Substitutions in a minibinder against a YlbF family regulator

The target was a YlbF family regulator from Bacillota.

Target sequence: MIESSIEELFNSINNSNEYKEYKLIVNTLESNKEVIDLIEEIKKLQKEAVNLEYKNDDRYLELDKLIKEKEKILNNNKDYQEYLSKLKDFNNTLLASSSLIEDYVTDKVSI

Starting binder: DEESKFDEVYAKLRKRIKNPSPKVNELAEKLQEIKENGDGTPPELFSQIYEIAEEMEGFSEDEEIEILVYILSALRNLRIRLLSSFFSR

Backbone model:
């Protein structure tokens, strides 16, 4: 029964170490004021740079440099690095799981 | 690239299924709504998708496959949302 196979797959994801570790680091990251403030600052600068570029205002180039500097700081933060690592692991788990369904569908449609 | 694969499968499926039943259309609409408007945690979205999968009882193979394609699309959107989460808020 395909529906019971889907249930087993979803339960496996929910109970996976990849999901558990992803949840833990997300909670840690959301409590890291330095990281959250930096992310919010980058988002504000990106929004302004897009607006300036749309207006053909060359000042967006200065904002782009500042964004890159702040992204460098963010990418050197240990909690953010762990977040990216665990996100990648969890994304791979999700991708592997959906690939099982995709393989089933592709095999049936090819016939 | 995943979007291209989905489009190819859907195109082949559309050639095989001419008049989806009202029940198939109902489930596809629910899955499309989950994809477009879902903001829950992975377990919450999985529960919603599984409830829809349970309603496939008695479906032909082609009807089952059509719903599975919508499930794949919803799962893909979950992955996209997770990858964007801190910068798309």
């Amino acid at each position: 029964m395909i529906e019971s196979s889907i249930e087993e797959l979803f339960n496996s994801i929910n109970n996976s170490n990849e999901y558990k570790e992803y949840k833990l680091i997300v909670n840690t990251l959301e409590s890291n004021k330095e990281v959250i403030d930096l992310i919010e600052e980058i988002k504000k600068l990106q929004k302004e740079a897009v607006n300036l570029e749309y207006k053909n205002d060359d000042r967006y180039l200065e904002l782009d440099k500042l964004i890159k500097e702040k992204e460098k700081i963010l990418n050197n933060n240990k909690d953010y690095q762990e977040y990216l690592s665990k996100l990648k692991d969890f994304n791979n788990t999700l991708l592997a799981s959906s690939s099982l369904i995709e393989d089933y569908v592709t095999d049936k449609v090819s016939i | 690239d995943e979007e291209s694969k989905f489009d190819e499968v859907y195109a082949k499926l559309r050639k095989r299924i001419k008049n989806p039943s009202p029940k198939v259309n109902e489930l596809a609409e629910k899955l499309q709504e989950i994809k477009e408007n879902g903001d829950g945690t992975p377990p919450e979205l999985f529960s919603q998708i599984y409830e829809i999968a349970e309603e496939m009882e008695g479906f032909s193979e082609d009807e089952e496959i059509e719903i599975l394609v919508y499930i794949l699309s919803a799962l893909r959107n979950l992955r996209i949302r997770l990858l964007s989460s801190f910068f798309s808020r």

All structures and changes in binding described here were predicted, and none was measured.

The first mutant, E64K/L68W/L83N/F87I, underperformed the starting design in silico. Binder Phe87 had nestled among target Ile39, Ile42, Lys43, Leu74 and Tyr80, whereas the smaller isoleucine lay against Val26, Leu29 and Ile39. Binder Asn83 only grazed the target. Lys64 traded a hydrogen bond to target Tyr104 for a salt bridge with Glu3, and Trp68 lost target Val105. Poorer hydrophobic packing may have outweighed the new charge pair. The starting design remained the reference.

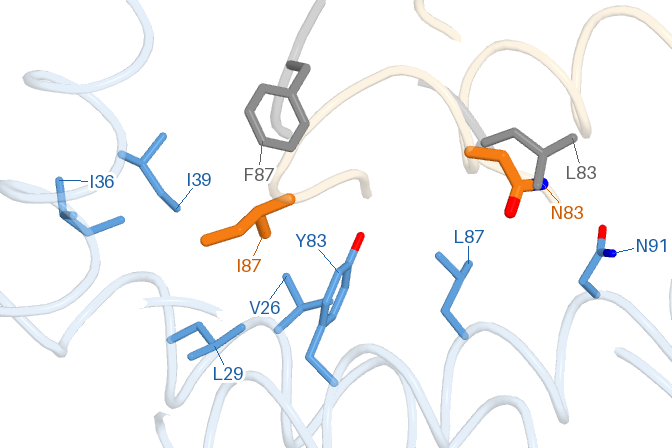
F87I and L83N near target Val26, Leu29, Ile39, Leu87 and Asn91, with the old binder overlaid on the new pose (old side chains gray, new ones orange, target residues blue). Each close-up shows one of several predicted models, with close polar atoms joined by dashes; the text goes by what most predictions agree on, which may be fewer bonds.

With L72V/L83A, predicted binding was essentially unchanged. On the binder's fourth helix, Val72 kept target Ile101 and Glu102 but no longer reached Ser98, and Ala83 gave up most of the leucine's contact with target Leu87 and Asn91. Neither leucine seemed to need its full length.

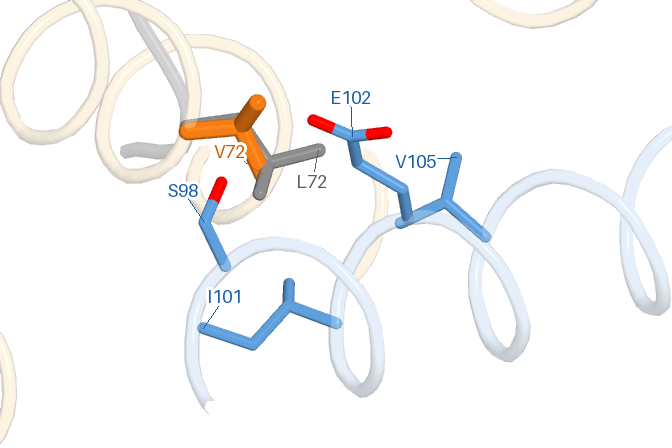
L72V beside target Ser98, Ile101, Glu102 and Val105.

Computed binding fell sharply for F46Y/E54P/E61D/L75K, and the complex could not be modelled reliably. In the reference, binder Phe46 and Leu75 both leaned on target Phe10, and Glu61 paired with target Lys108. A charge beside that aromatic ring or a proline within the binder's third helix could each have been disruptive.

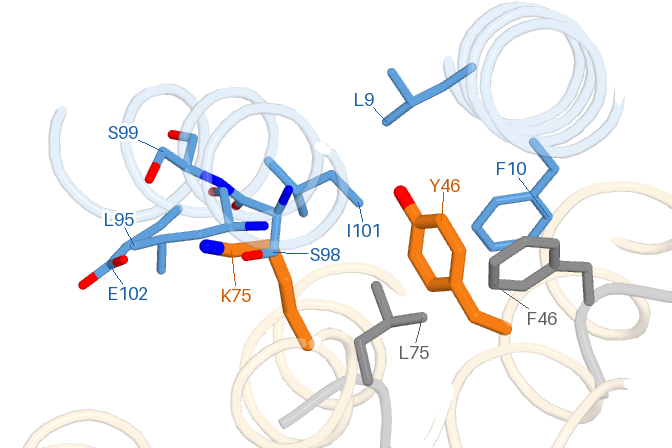
F46Y and L75K laid onto the reference pose, with target Leu9, Phe10, Ser98 and Ile101.

Y50I/L83E left predicted binding about where it was. Binder Tyr50 had hydrogen-bonded to target Glu7; isoleucine lost that bond but lay against Glu7, Phe10 and Asn11, perhaps an even exchange. Binder Glu83 made little contact, again suggesting a tolerant position.

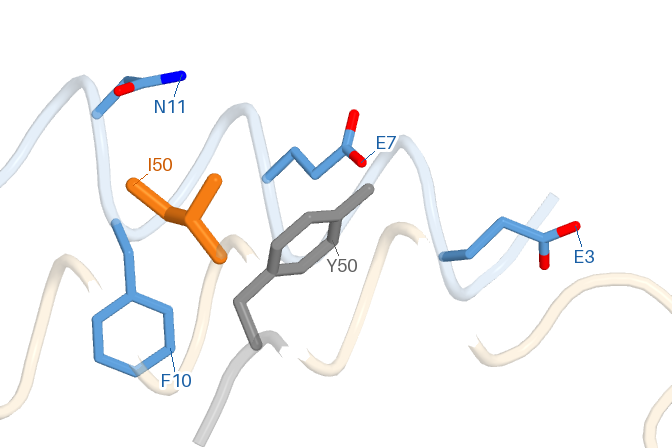
Y50I with target Glu3, Glu7, Phe10 and Asn11.

Predicted binding improved with V9A/S47N, which became the reference. In the binder's first helix, Val9 had only brushed target Val105, Thr106 and Val109, while alanine settled against Val109. Binder Phe6 also gained target Glu102 and Val105, so the smaller residue may have let this helix sit closer. Asn47 added light contact with target Asn14 and Tyr19 where serine had no lasting partner. The two contributions were not separated.

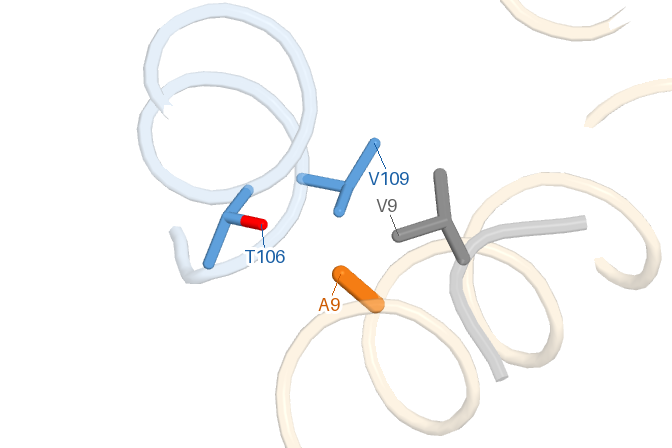
V9A near target Thr106 and Val109, with the old binder overlaid on the new pose.

F46L/L75F/R79Y/F87H was far inferior by the score and yielded no trustworthy binding geometry. It altered binder Phe46 and Leu75 around target Phe10, removed the arginine that hydrogen-bonded to target Asn91, and put a polar ring where binder Phe87 had met target Ile39, Ile42 and Leu74. Any of these could have contributed.

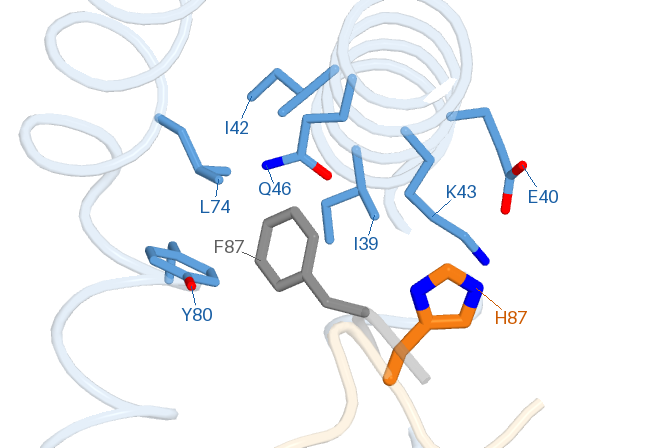
F87H laid onto the reference pose, with target Ile39, Ile42, Lys43 and Leu74.

F6R/R16K/A53I/R89N made no appreciable difference to computed binding. Binder Arg6 lost the phenylalanine's contact with target Val105 and only skimmed Glu102, while Ile53 extended the alanine's contact with target Phe10 to Ile6 and Glu7. These effects may have cancelled. Binder positions 16 and 89 were hardly engaged before or after.

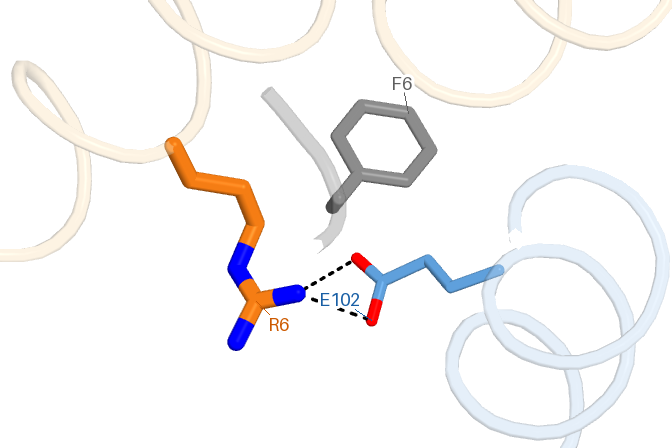
F6R near target Glu102, with the old binder overlaid on the new pose.

Computed binding went down with F6Y/E54Y/E64H/L68W. Binder Tyr6 lost target Val105, and binder Ser85 lost its hydrogen bond to target Tyr83. Other changes looked harmless: Tyr54 removed a like-charge pairing with target Glu7, His64 met target Ile2 and Glu3, and Trp68 kept the leucine's partners while adding Ile2. The contacts did not clearly explain the decline, although L68W had also been in the first mutant.

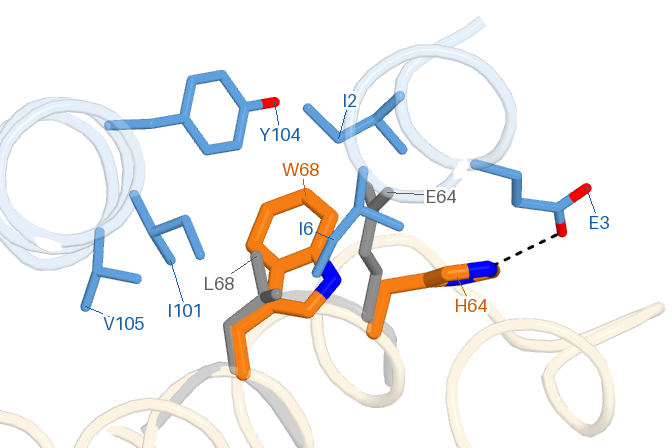
L68W and E64H with target Ile2, Glu3, Ile6, Ile101, Tyr104 and Val105.

Predicted binding was about the same for F6M/F86Y, although the binder shifted on the target. In the binder's C-terminal loop, Phe86 had rested on target Leu29, Ile36, Ile39 and Tyr83. Tyrosine instead sat among Ile39, Ile42 and Leu74, hydrogen-bonding to Gln46 and Glu71, with a backbone hydrogen bond involving Tyr80. Meanwhile, binder Met6 lacked contact with target Val105, and binder Pro43 left target Tyr22 and Lys23, possibly offsetting the new bonds. The reference was retained.

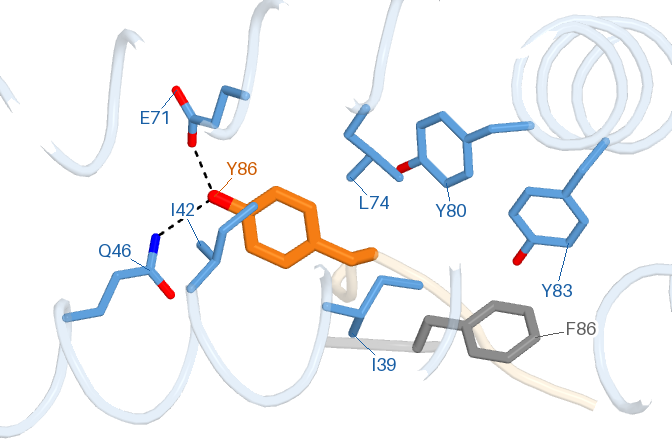
F86Y with target Ile39, Ile42, Gln46, Glu71, Leu74 and Tyr80.

R16V/F46I/E61Q/F86H greatly reduced predicted binding. Binder Ile46 kept target Phe10 and Tyr19 and gained Phe90, but lost Ile13 and Asn14, and the neutral Gln61 gave up the salt bridge to target Lys108. His86 hydrogen-bonded to target Glu71 without the phenylalanine's hydrophobic packing, and Val16 had no regular partner. The cost was probably spread over several sites.

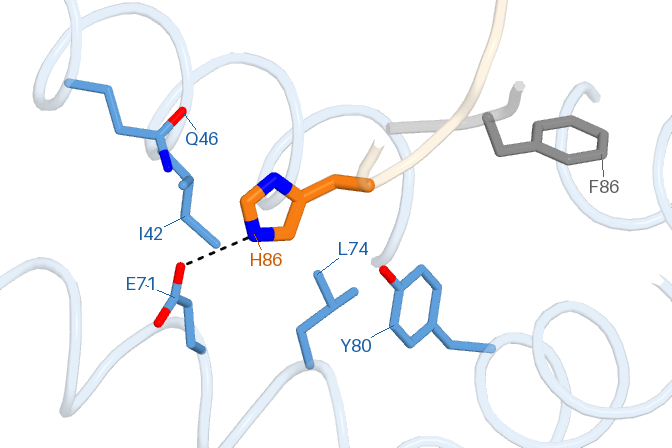
F86H near target Gln46, Glu71 and Tyr80, with the old binder overlaid on the new pose.

L13I/F46H/E61Q/L83Q underperformed by a wide margin in silico. Binder His46 stayed on target Phe10 and hydrogen-bonded to Glu7 and Asn14, but no longer covered Ile13 or Tyr19. Gln61 again lacked its salt bridge, while binder Ile13 kept target Val109 and Gln83 made only faint contact. Polar bonds at position 46 apparently could not make up for the lost packing and charge pair.

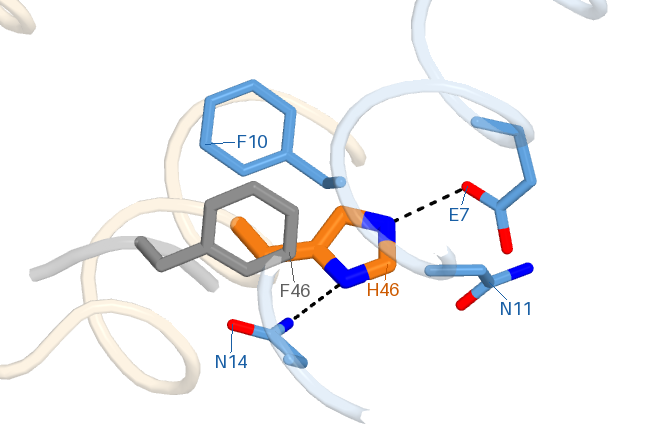
F46H with target Glu7, Phe10, Asn11 and Asn14, the old binder overlaid on the new pose.

For A9F/E61N/I71V/L75W, computed binding dropped steeply, with no dependable model of the complex. Binder Ala9 had fitted against target Val109, and Ile71 and Leu75 against target Phe10, so large rings at 9 and 75 may have crowded these sites. Val71 offered less surface, and Asn61 lacked the charge to pair with target Lys108.

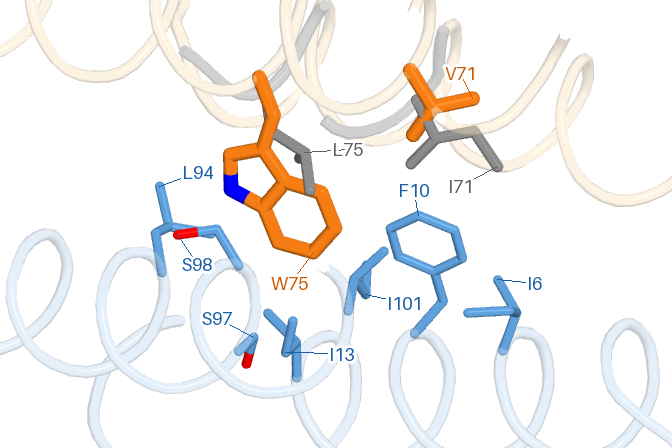
L75W and I71V near target Ile6, Phe10, Ile13, Leu94 and Ile101.

Predicted binding was much reduced by N47F/L82Y/F87L/R89L, and the binder's placement was again uncertain. Binder Leu82 had been enclosed by target Tyr22, Leu87, Phe90 and Asn91, a space perhaps too tight for tyrosine. Leu87 removed the binder's ring from beside target Ile39 and Leu74. Binder positions 47 and 89 had contributed little contact.

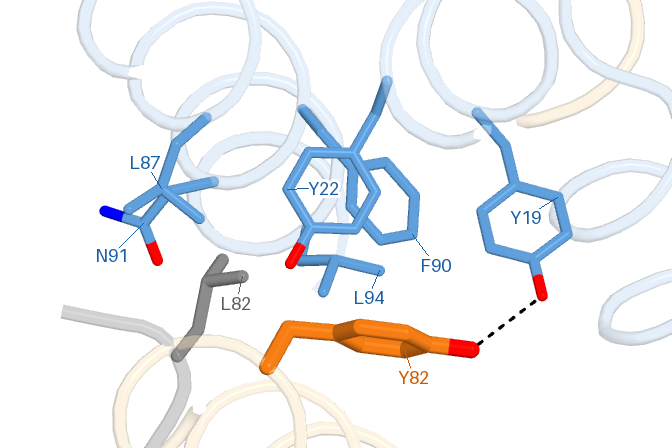
L82Y among target Tyr19, Tyr22, Leu87, Phe90, Asn91 and Leu94.

K5V/E61F/I65K/R79Q was inferior by the score. Binder Phe61 lost the salt bridge to target Lys108. Lys65 formed one with target Asp107 but abandoned the isoleucine's contacts with Val105, Lys108 and Val109, and binder Ala9 and Leu13 also came away from Val109. Gln79 preserved the arginine's interactions with target Asn91, Leu94 and Leu95, and position 5 was peripheral, so loosening along the target's C-terminal helix seemed the likelier cause.

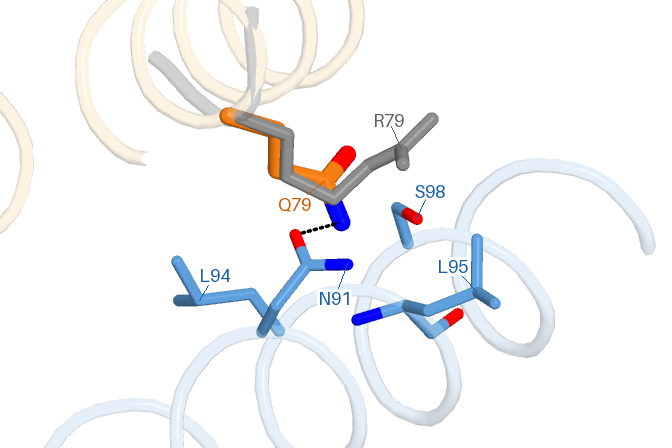
R79Q with target Asn91, Leu94, Leu95 and Ser98.

Computed binding went up with F6M/P43I/I65L/F86Y, making it the new reference. Binder Tyr86 again hydrogen-bonded to target Gln46 and Glu71, and this time Met6 touched target Val105. Ile43 held target Tyr19, Tyr22 and Lys23, as the proline had in the previous reference, and Leu65 exchanged target Val109 for Tyr104 while keeping Val105 and Lys108. Because F6M/F86Y alone had been neutral, the gain appeared to require P43I, I65L or both. Isoleucine may have secured the contacts that proline lost in that earlier mutant.

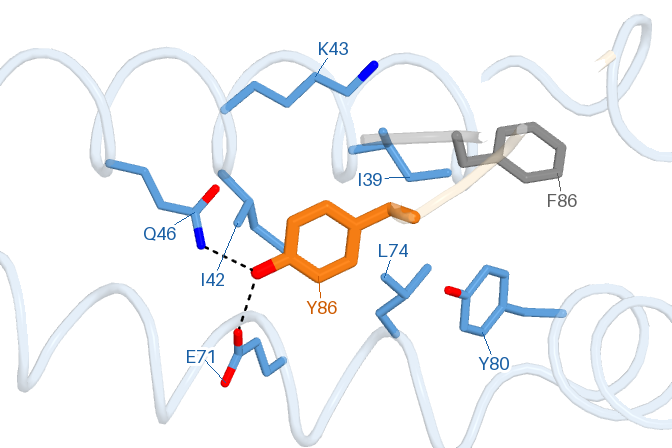
F86Y with target Ile39, Ile42, Gln46, Glu71, Leu74 and Tyr80, the old binder overlaid on the new pose.

R14M/F46L reduced predicted binding. Binder Phe46 had spanned target Phe10, Ile13, Asn14, Tyr19 and Leu94, but leucine retained only Tyr19. Position 14 of the binder had no stable target contact in either form, so losing the broad aromatic face was the probable cause, though an indirect effect of R14M was not excluded.

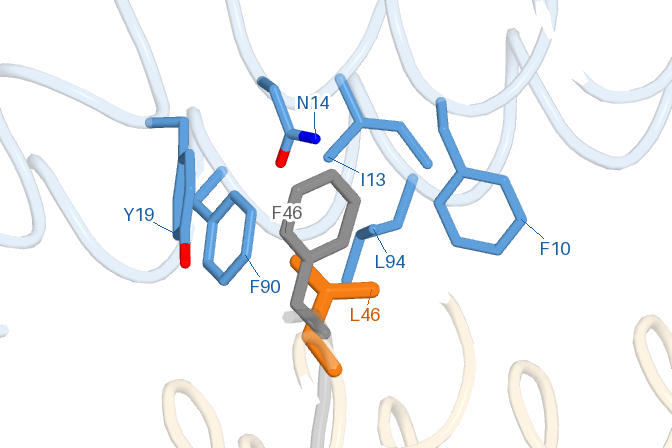
F46L among target Phe10, Ile13, Asn14, Tyr19, Phe90 and Leu94.

E57R/L72V performed on a par with the reference in silico and was not carried forward. Arg57, in a binder loop, formed a salt bridge with target Glu7 where glutamate had been unengaged. Val72 once more kept target Ile101 and Glu102 while losing Ser98. The added charge pair brought no evident net benefit.

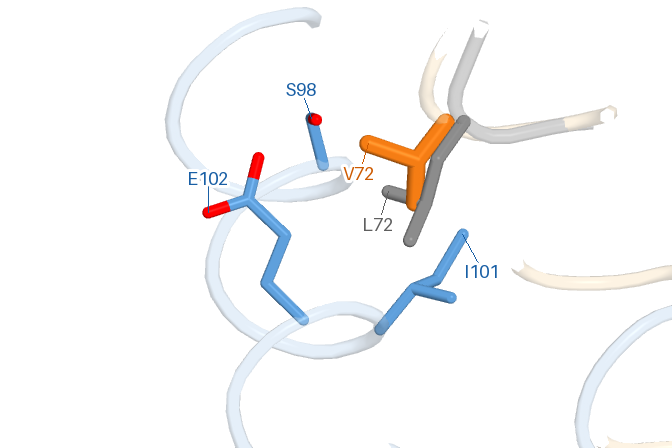
L72V with target Ser98, Ile101 and Glu102.

Computed binding went down markedly with E8D/L68M/L78F/R79W. The shorter binder Asp8 no longer reached target Ile111, and Met68 lost target Ile101. Phe78 gained firmer contact with target Leu94, while Trp79 left Leu94 for Asn91 and kept Leu95. Binder Leu75 also lost target Phe10, suggesting that the new rings disturbed the fit of the fourth helix.

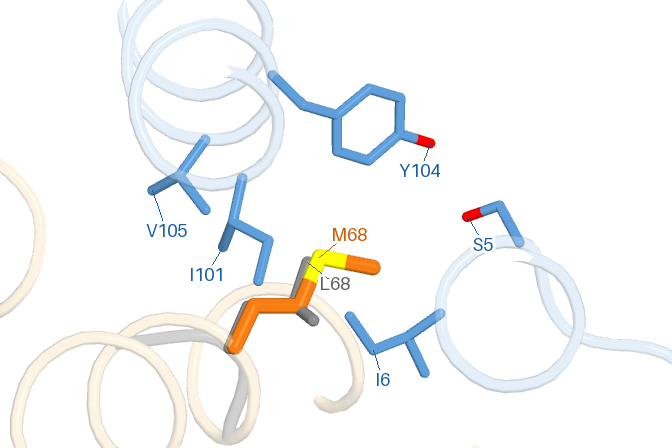
L68M with target Ser5, Ile6, Ile101, Tyr104 and Val105.

The best design overall carried F6M/V9A/P43I/S47N/I65L/F86Y. It outperformed the starting binder in silico, and its interface was modelled with confidence.

Final binder: DEESKMDEAYAKLRKRIKNPSPKVNELAEKLQEIKENGDGTPIELFNQIYEIAEEMEGFSEDEELEILVYILSALRNLRIRLLSSYFSR

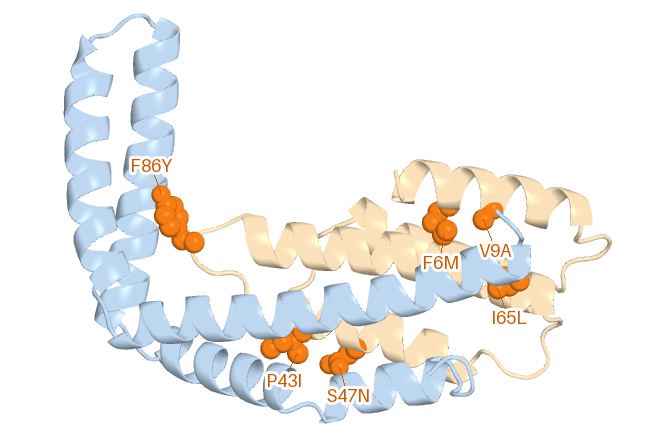
The whole final complex, with the target pale blue, the binder pale orange and side chains that differ from the start as orange spheres.

Taken together, the predictions favored a hydrophobic cover over target Phe10 and its neighbors, built from phenylalanine at binder position 46 and aliphatic residues at 71 and 75. Every mutant that replaced Phe46 or Leu75 fared worse, although always with other substitutions present. Along the target's C-terminal helix, they favored a small residue at binder 9, leucines at 65 and 68, and glutamate at 61 to pair with target Lys108. At the other end, the preferred binder combination was Ile43, Leu82, Phe87 and Tyr86, the last offering both a ring for packing and a hydroxyl for target Gln46 and Glu71, though F86Y gave no predicted gain with F6M alone.

Binder positions 6, 50, 72 and 83 appeared more forgiving. The predictions argued against large rings at binder 9, 68, 75, 79 and 82, against smaller or more polar replacements for Phe46 and Phe87, and against giving up hydrophobic packing for a new salt bridge.